Client: The target is a polymerase nucleotidyl transferase domain-containing protein from Chloroflexota.

Target sequence: MAEATHTYQSNAEFLTHIDRSLLQFDPPETDELARVVESLVRAFAPDRVYIFGSRARGAAGPDSDVDLLVVVADAGPYPHRLAQEAYRSLGAHTLPFDIVFMARDEFQWRASVASSLPATVLREGHLLYAAA

Starting minibinder: MNLSGLSPELRADAEQLIYDVDAALDNLNKAYLIAKKFQSKLGKDSAMLPETEEIMRAYDRAYEVMEDVVDILQEIAYERSQ

Predicted starting complex, target first:
């Protein structure tokens, strides 16, 4: 399915970890996740995109959110507004994405605290994209 | 962030605060999306559109205040490590 998008240079680079680590998604859902990650990468140039939460733990039901953490160089004072912008850029989708943005420095600082979201994501989540 | 300069009791409290802040920020993110949907459904020509912008700004302020807690904890941990 990565080969269906003629406007993208390489969907395979965005999907490398997704295809191997996300066996609980069916092929249409995997394709949708890849398109969403590609959209986020093009719109925000993130350092990394992670999937976390119940889908990453293998505890998901069919209506579970798809929790994404998008790490960017600078999220400004209102990362929740970036999330709203991200939803506008996704286009049509059927999965219930829950997108969280965090600045690189904040991600690094919080990752050393076991109870933080970054530490949880590093422990239980899966990397979907990393910038070169 | 290095919390090792704090006593074990202070570290446990700081870790609980960080967890609670992260959970609150996640809920604010979700609530903000619902608020935007409400605003959109109300319509572009609604006489109440300015009032709905106050709701959006209230979420901005709430987000900023919760992030202040993390910033303050970071400052305390850094000061204690000096």
């Amino acid at each position: 399915m990565a080969e269906a998008t003629h406007t993208y240079q390489s969907n395979a680079e965005f999907l490398t970890h997704i295809d191997r680590s996300l066996l609980q998604f069916d092929p249409p859902e995997t394709d949708e996740l890849a398109r969403v990650v590609e959209s986020l990468v093009r719109a925000f140039a993130p350092d990394r995109v992670y999937i976390f939460g119940s889908r990453a733990r293998g505890a998901a039901g069919p209506d579970s959110d798809v929790d994404l953490l998008v790490v960017v160089a600078d999220a400004g004072p209102y990362p929740h507004r970036l999330a709203q912008e991200a939803y506008r850029s996704l286009g049509a989708h059927t999965l219930p994405f829950d997108i969280v943005f965090m600045a690189r420095d904040e991600f690094q600082w919080r990752a050393s605290v076991a109870s933080s979201l970054p530490a949880t994501v590093l422990r239980e989540g899966h990397l979907l994209y990393a910038a070169a | 962030m290095n919390l090792s300069g704090l006593s074990p009791e202070l570290r446990a409290d700081a870790e609980q605060l960080i967890y609670d802040v992260d959970a609150a920020l996640d809920n604010l993110n979700k609530a903000y999306l619902i608020a935007k949907k409400f605003q959109s459904k109300l319509g572009k020509d609604s006489a109440m559109l300015p009032e709905t912008e106050e709701i959006m700004r209230a979420y901005d302020r709430a987000y900023e205040v919760m992030e202040d807690v993390v910033d303050i904890l970071q400052e305390i941990a850094y000061e204690r490590s000096q």

Consultant: All the structures and outcomes we discuss are computed predictions, and none is an experimental measurement.

Client: What does replacing the binder's M with Q at position 1 do?

Consultant: Predicted affinity decreases. This residue sits in a loop at the tip of the chain. Neither design settles into a reliable pose, so contacts cannot explain the difference. The starting design remains the template, the best so far, on which each mutant is built.

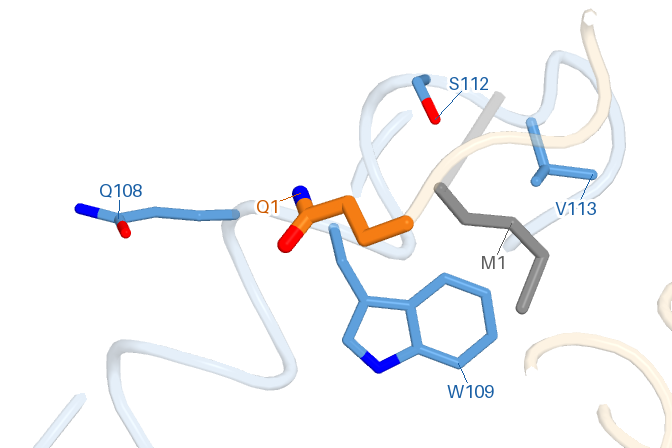
M to Q at position 1 with target Q108, W109, S112 and V113, showing the old side chain in gray, the new in orange and the target's residues in blue. The close-ups each come from a single predicted structure, whose polar contacts are dashed; the text goes by what most predictions agree on, which may be fewer bonds.

Client: What about L to S at position 25, Y to F at 32 and M to V at 56?

Consultant: This mutant is predicted to diminish binding. Positions 25 and 32 lie in the first helix and 56 in the second. The placement on the target is still uncertain, leaving no structural explanation, and the template stays.

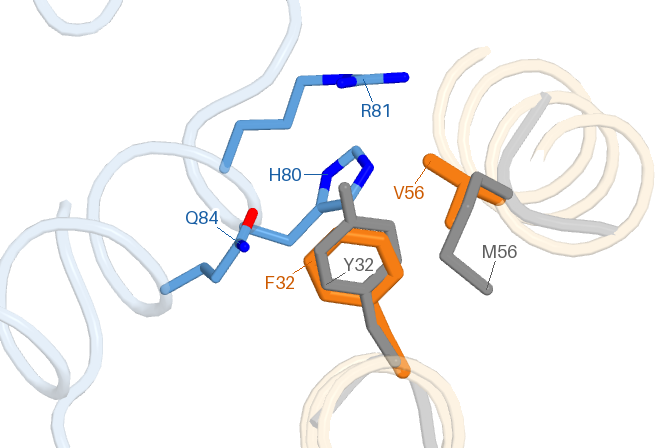
Y to F at position 32 and M to V at 56, with target H80, R81 and Q84.

Client: And I to L at position 18?

Consultant: Predicted affinity increases sharply. A well-defined pose appears, with L18 in the first helix resting against the target's W109. Leucine is the same size as isoleucine but branches farther from the backbone, which probably suits both the helix and the broad tryptophan ring. This mutant becomes the template.

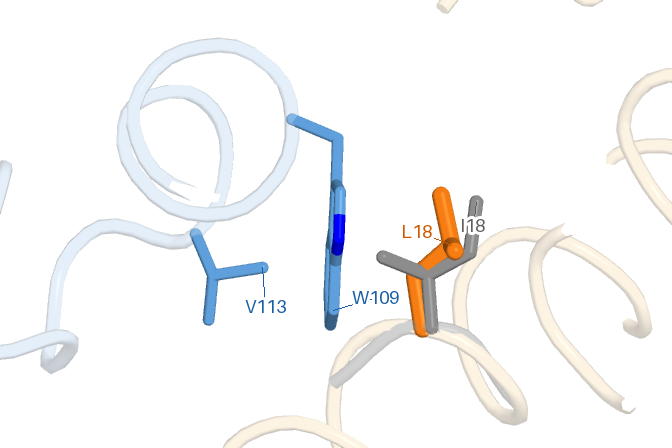
I to L at position 18, with target W109 and V113 and the old binder laid onto the new pose.

Client: How do D to S at position 22, K to R at 36 and M to F at 56 fare?

Consultant: They are predicted to boost binding. S22 trades aspartate's salt bridge to the target's R110 for a hydrogen bond, and stays against target W109 and V113. Where K36 only grazed the target's Q84, R36 reaches target Y87, the backbone of F97 and the oppositely charged D98. Position 56 remains marginal.

The binder's K37 also gains a salt bridge to target D65, and its D26 a hydrogen bond to the backbone of target L117, though some packing is lost elsewhere. The richer polar network may explain the gain, but no single replacement can take the credit. All three enter the template.

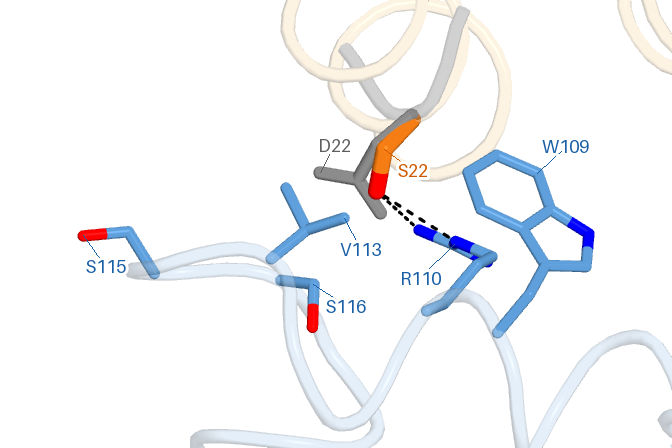
D to S at position 22, with target W109, R110, V113, S115 and S116.

Client: What happens with Y to A at position 32 and M to A at 66?

Consultant: Predicted affinity decreases, so both are dropped. Y32 lies against the target's H80, which alanine no longer reaches. M66 had no lasting target contact, and A66 only brushes target W109. The second helix also loses polar links to target Y78, R81 and E106, suggesting that removing these large side chains unsettles the wider interface.

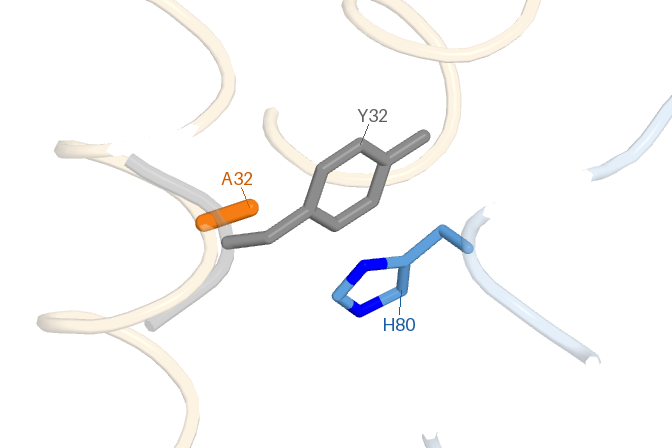
Y to A at position 32, with target H80.

Client: Suppose we take L to A at position 18, D to E at 60 and Y to E at 63?

Consultant: That is predicted to diminish binding greatly, and no dependable pose remains. In the template, L18 meets the target's W109, D60 pairs with its R81, and Y63 covers its P79 and H80 while hydrogen bonding to E106. Alanine offers less surface, and E63 would put acid near acid. Either could contribute, and the template is unchanged.

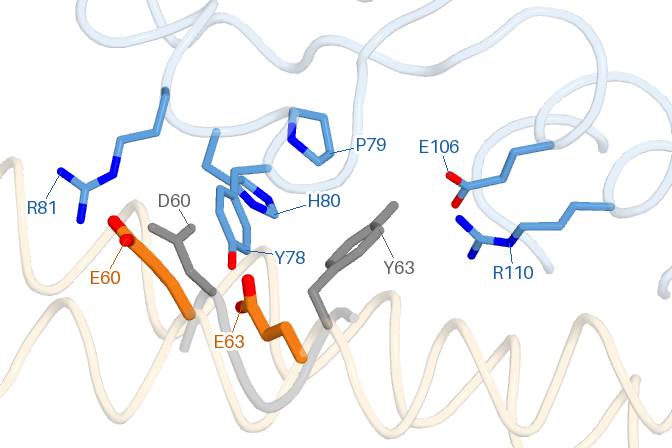
D to E at position 60 and Y to E at 63, laid onto the earlier pose, with target Y78, P79, H80, R81 and E106.

Client: And L to N at position 18 with D to I at 60?

Consultant: Predicted affinity decreases steeply, with no clear pose. Polar asparagine is probably a poor partner for the target's W109, and isoleucine cannot form D60's salt bridge to target R81. Their effects cannot be separated, and neither is kept.

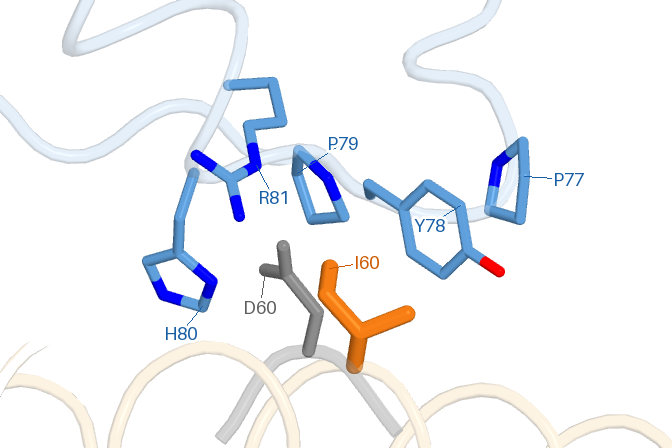
D to I at position 60, laid onto the earlier pose, with target P77, Y78, P79, H80 and R81.

Client: What comes of S to I at position 40 and E to T at 67?

Consultant: The pair is predicted to boost binding. E67 sat near the target's E106, like charge beside like charge, whereas neutral T67 makes no lasting contact. Position 40 stays off the target with either side chain. The binder's D26 now meets target S116, and its E64 meets target P77. Relief of repulsion is a plausible cause, though it is not isolated from the other replacement. Both join the template.

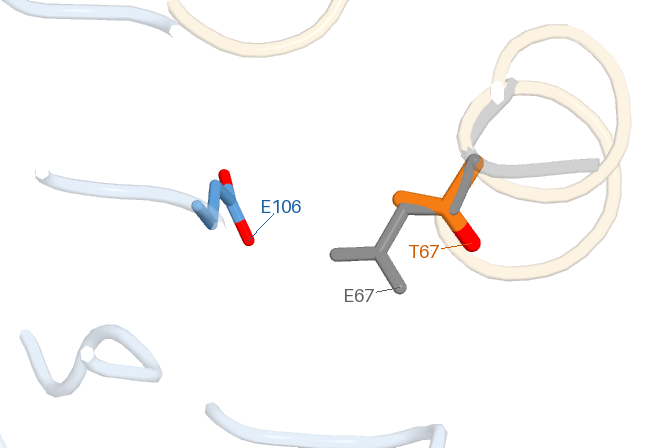
E to T at position 67, with target E106.

Client: How about L to I at position 18, S to E at 22 and V to I at 70?

Consultant: There is a large decrease in predicted affinity. The template's L18, S22 and V70 all touch the target's W109. This mutant adopts a different pose, with both isoleucines off the target and E22 hydrogen bonding to target Q84. Reversing the earlier replacement at 18 is a natural suspect, although the others may contribute. We keep the template.

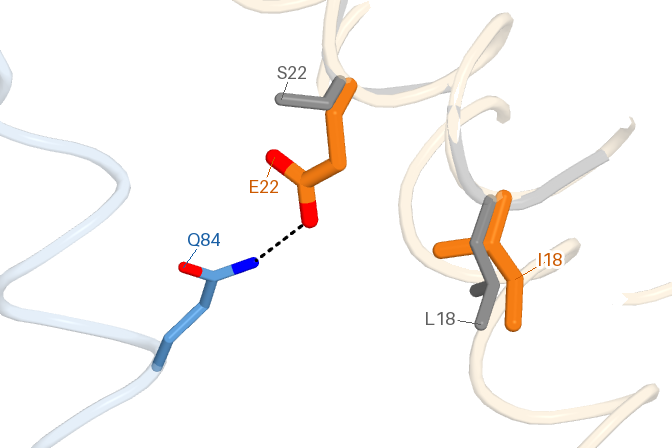
L to I at position 18 and S to E at 22, with target Q84 and the old binder laid onto the new pose.

Client: What does Y to K at the binder's position 78 do?

Consultant: Predicted affinity is essentially unchanged. Neither side chain engages the target from this spot late in the second helix, which probably explains why such different chemistry is tolerated. The template retains tyrosine.

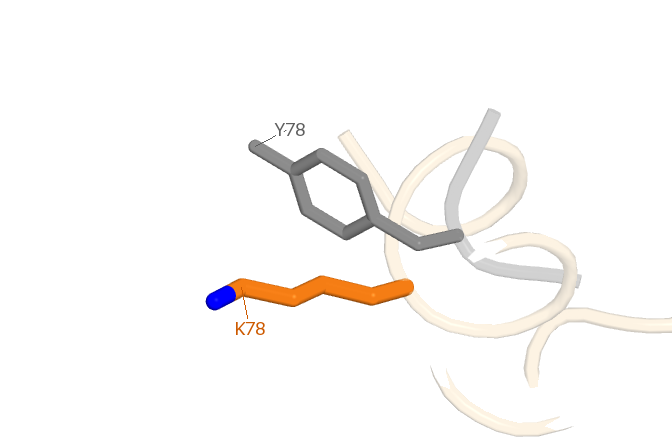
Y to K at binder position 78, with no target residue close enough to draw.

Client: And A to I at position 24 with M to S at 48?

Consultant: These are predicted to diminish binding and are not carried forward. Neither position holds a target contact before or after, and the binder's D26 even gains packing against target L117. The contacts do not account for the decrease.

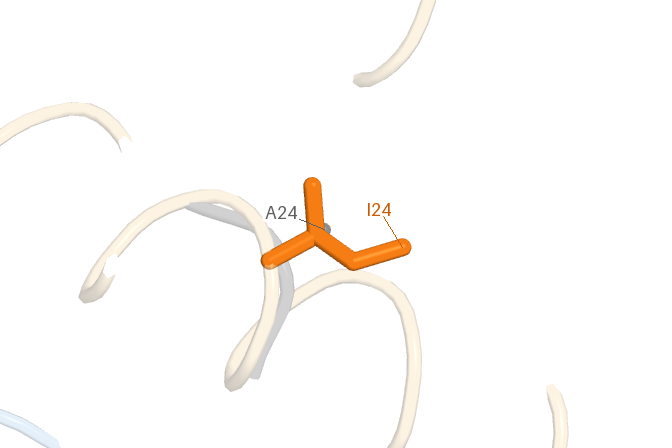
A to I at position 24, with no target residue close enough to draw.

Client: What about N to E at position 29, Y to W at 32 and V to I at 70?

Consultant: Predicted affinity decreases greatly. N29 rests on the target's L117, while E29 leaves it and merely skims target V100. W32 spreads beyond target H80 to A83, Q84 and Y87, and I70 preserves the contact with target W109. A charge beside nonpolar residues may be costly, or the larger rings and branches may fit poorly. Broader contact does not guarantee a better prediction, and the template stands.

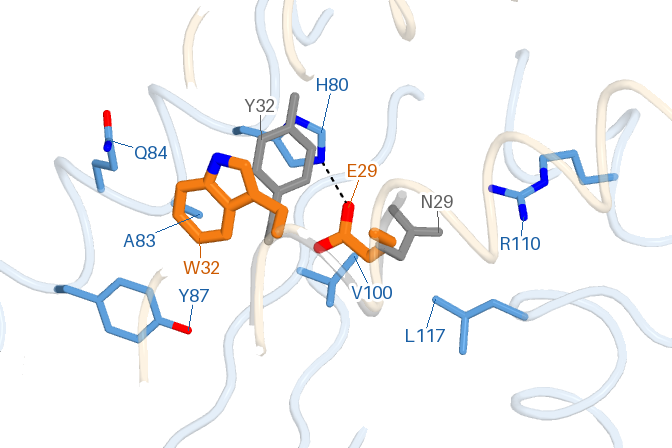
N to E at position 29 and Y to W at 32, with target H80, Q84, Y87, V100 and L117.

Client: How does the mutant with Y to A at position 19 and L to V at 73 compare?

Consultant: Predicted binding holds about level. Y19 leans on the target's V113, which alanine hardly reaches, while position 73 is off the target either way. The binder's S22 gains packing against target R110. The ring at 19 thus seems dispensable in this combination, but the template stays as it is.

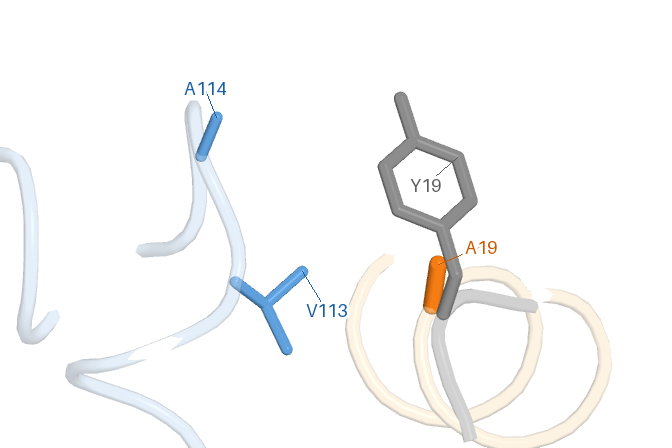
Y to A at position 19, with target V113 and A114.

Client: And K to T at position 37 with Y to T at 63?

Consultant: This is predicted to diminish binding severely. K37 forms salt bridges to the target's D65 and D98, and short, neutral threonine loses them. T63 gives up tyrosine's packing on target P79 and hydrogen bond to target E106. The pose shifts, parting the binder's V21 from target W109 and its D60 from target R81. Reach probably matters at one or both positions, and neither replacement is retained.

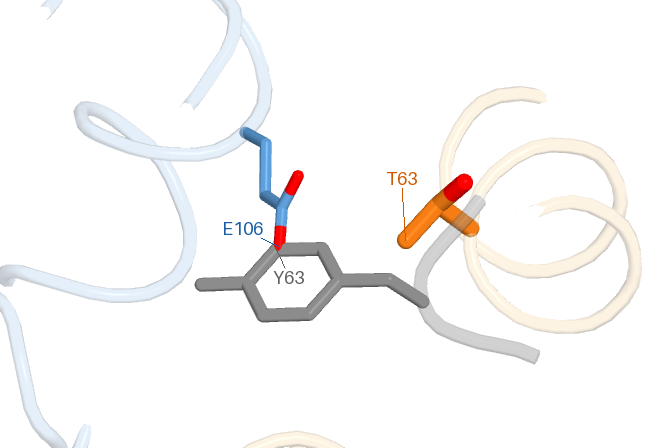
Y to T at position 63, with target E106 and the old binder laid onto the new pose.

Client: What follows from D to Y at position 60 and E to Y at 64?

Consultant: A large decrease in predicted affinity, so the template holds. Y60 touches the target's Y78, H80 and R81 and hydrogen bonds to its Q84, but forfeits the salt bridge to R81. Y64 stays on target P77 yet loses glutamate's hydrogen bond to target Y78. The added aromatic surface apparently cannot make up for the acids' polar pairings.

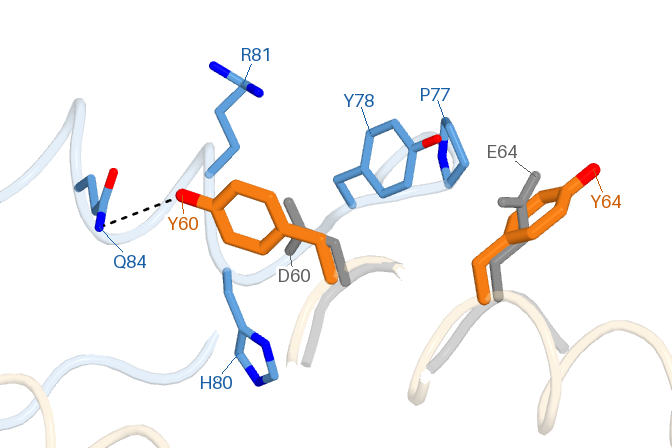
D to Y at position 60 and E to Y at 64, with target P77, Y78, H80, R81 and Q84.

Client: What about S to K at position 22, R to Y at 36 and F to E at 56?

Consultant: Predicted affinity decreases sharply, and the pose becomes uncertain. Lysine would bring bulk and positive charge to where S22 hydrogen bonds with the target's R110, a possible cause. In this template R36 lies against target Y87 and F56 only skirts target H80 and Q84, but those replacements may matter too. None is kept.

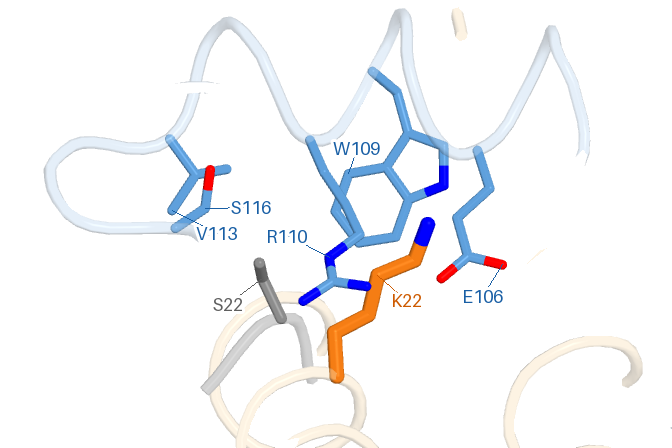
S to K at position 22, laid onto the earlier pose, with target E106, W109, R110, V113 and S116.

Client: And V to M alone at position 21?

Consultant: That replacement is predicted to diminish binding greatly. V21 nestles against the target's W109, and with methionine no reliable pose emerges. Both are hydrophobic, so the likely issue is shape, with a long, flexible chain in a space suited to a compact one. Valine stays.

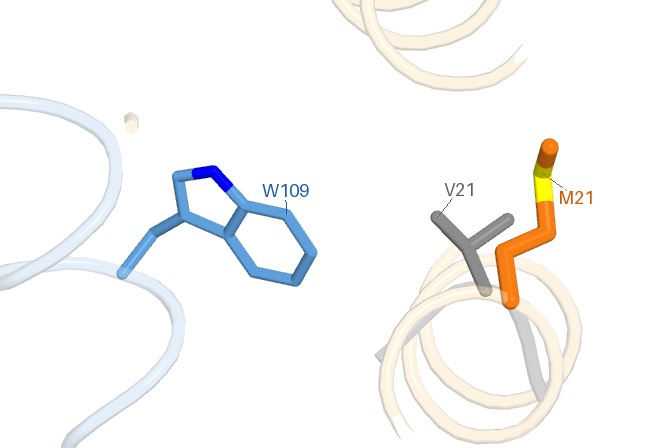
V to M at position 21, with target W109.

Client: How do L to W at position 18, L to F at 25 and E to A at 64 fare?

Consultant: Predicted affinity decreases steeply, again without a settled pose. L18 and L25 lie against the target's W109 and R110 respectively, where large rings may crowd the fit. Alanine also cannot make E64's hydrogen bond to target Y78. The cause could be any of these, and the template remains.

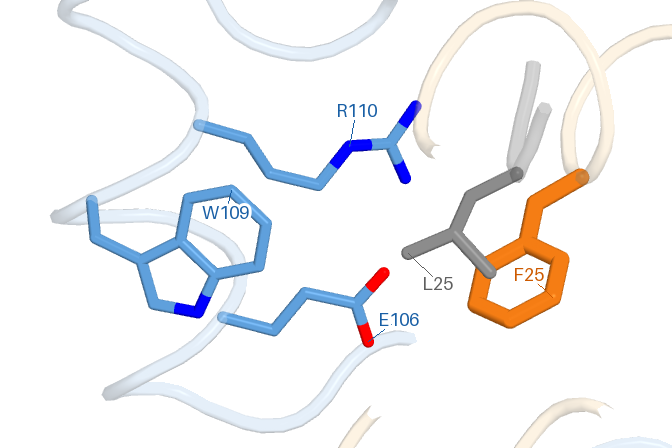
L to F at position 25, with target E106, W109 and R110.

Client: Which design is best overall, and what does this target want?

Consultant: The best carries I to L at position 18, D to S at 22, K to R at 36, S to I at 40, M to F at 56 and E to T at 67. Its predicted affinity is far above the starting design's, and its modelled interface is well defined.

Its sequence: MNLSGLSPELRADAEQLLYDVSAALDNLNKAYLIARKFQIKLGKDSAMLPETEEIFRAYDRAYEVMTDVVDILQEIAYERSQ

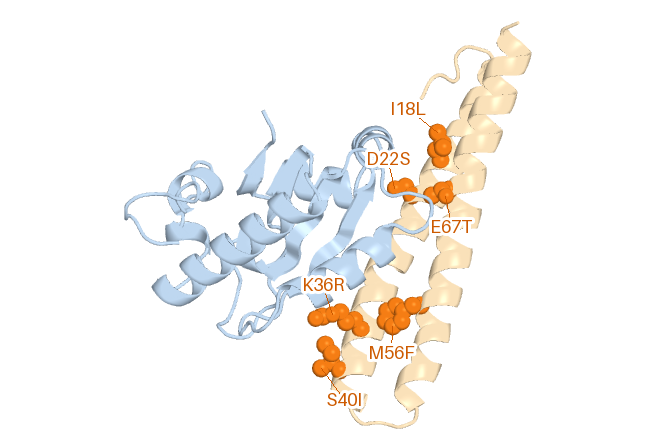
The whole final complex, with the target pale blue, the binder pale orange and side chains that differ from the start as orange spheres.

Consultant: The predictions favor a close hydrophobic fit around the target's W109, supplied by L18, V21 and V70. Leucine at 18 and valine at 21 have the clearest support, since each is compared through a single replacement. Nearby, they favor a small polar S22 and an acidic D26 against target R110, with L25 alongside and neutral N29 by target L117.

Farther along the first helix, the favored design places aromatic Y32 on target H80, L33 by target D98, R36 on target Y87 and positive K37 with target D65 and D98. Its second helix pairs acidic D60 with target R81, E64 with target Y78, and Y63 with target P79 and E106. These preferences rest on combined replacements and are less certain. Binder positions 19, 73 and 78 look more forgiving.

The predictions argue against reshaping the side chains around target W109, placing negative charge near target E106, or trading salt bridges and hydrogen bonds for extra bulk.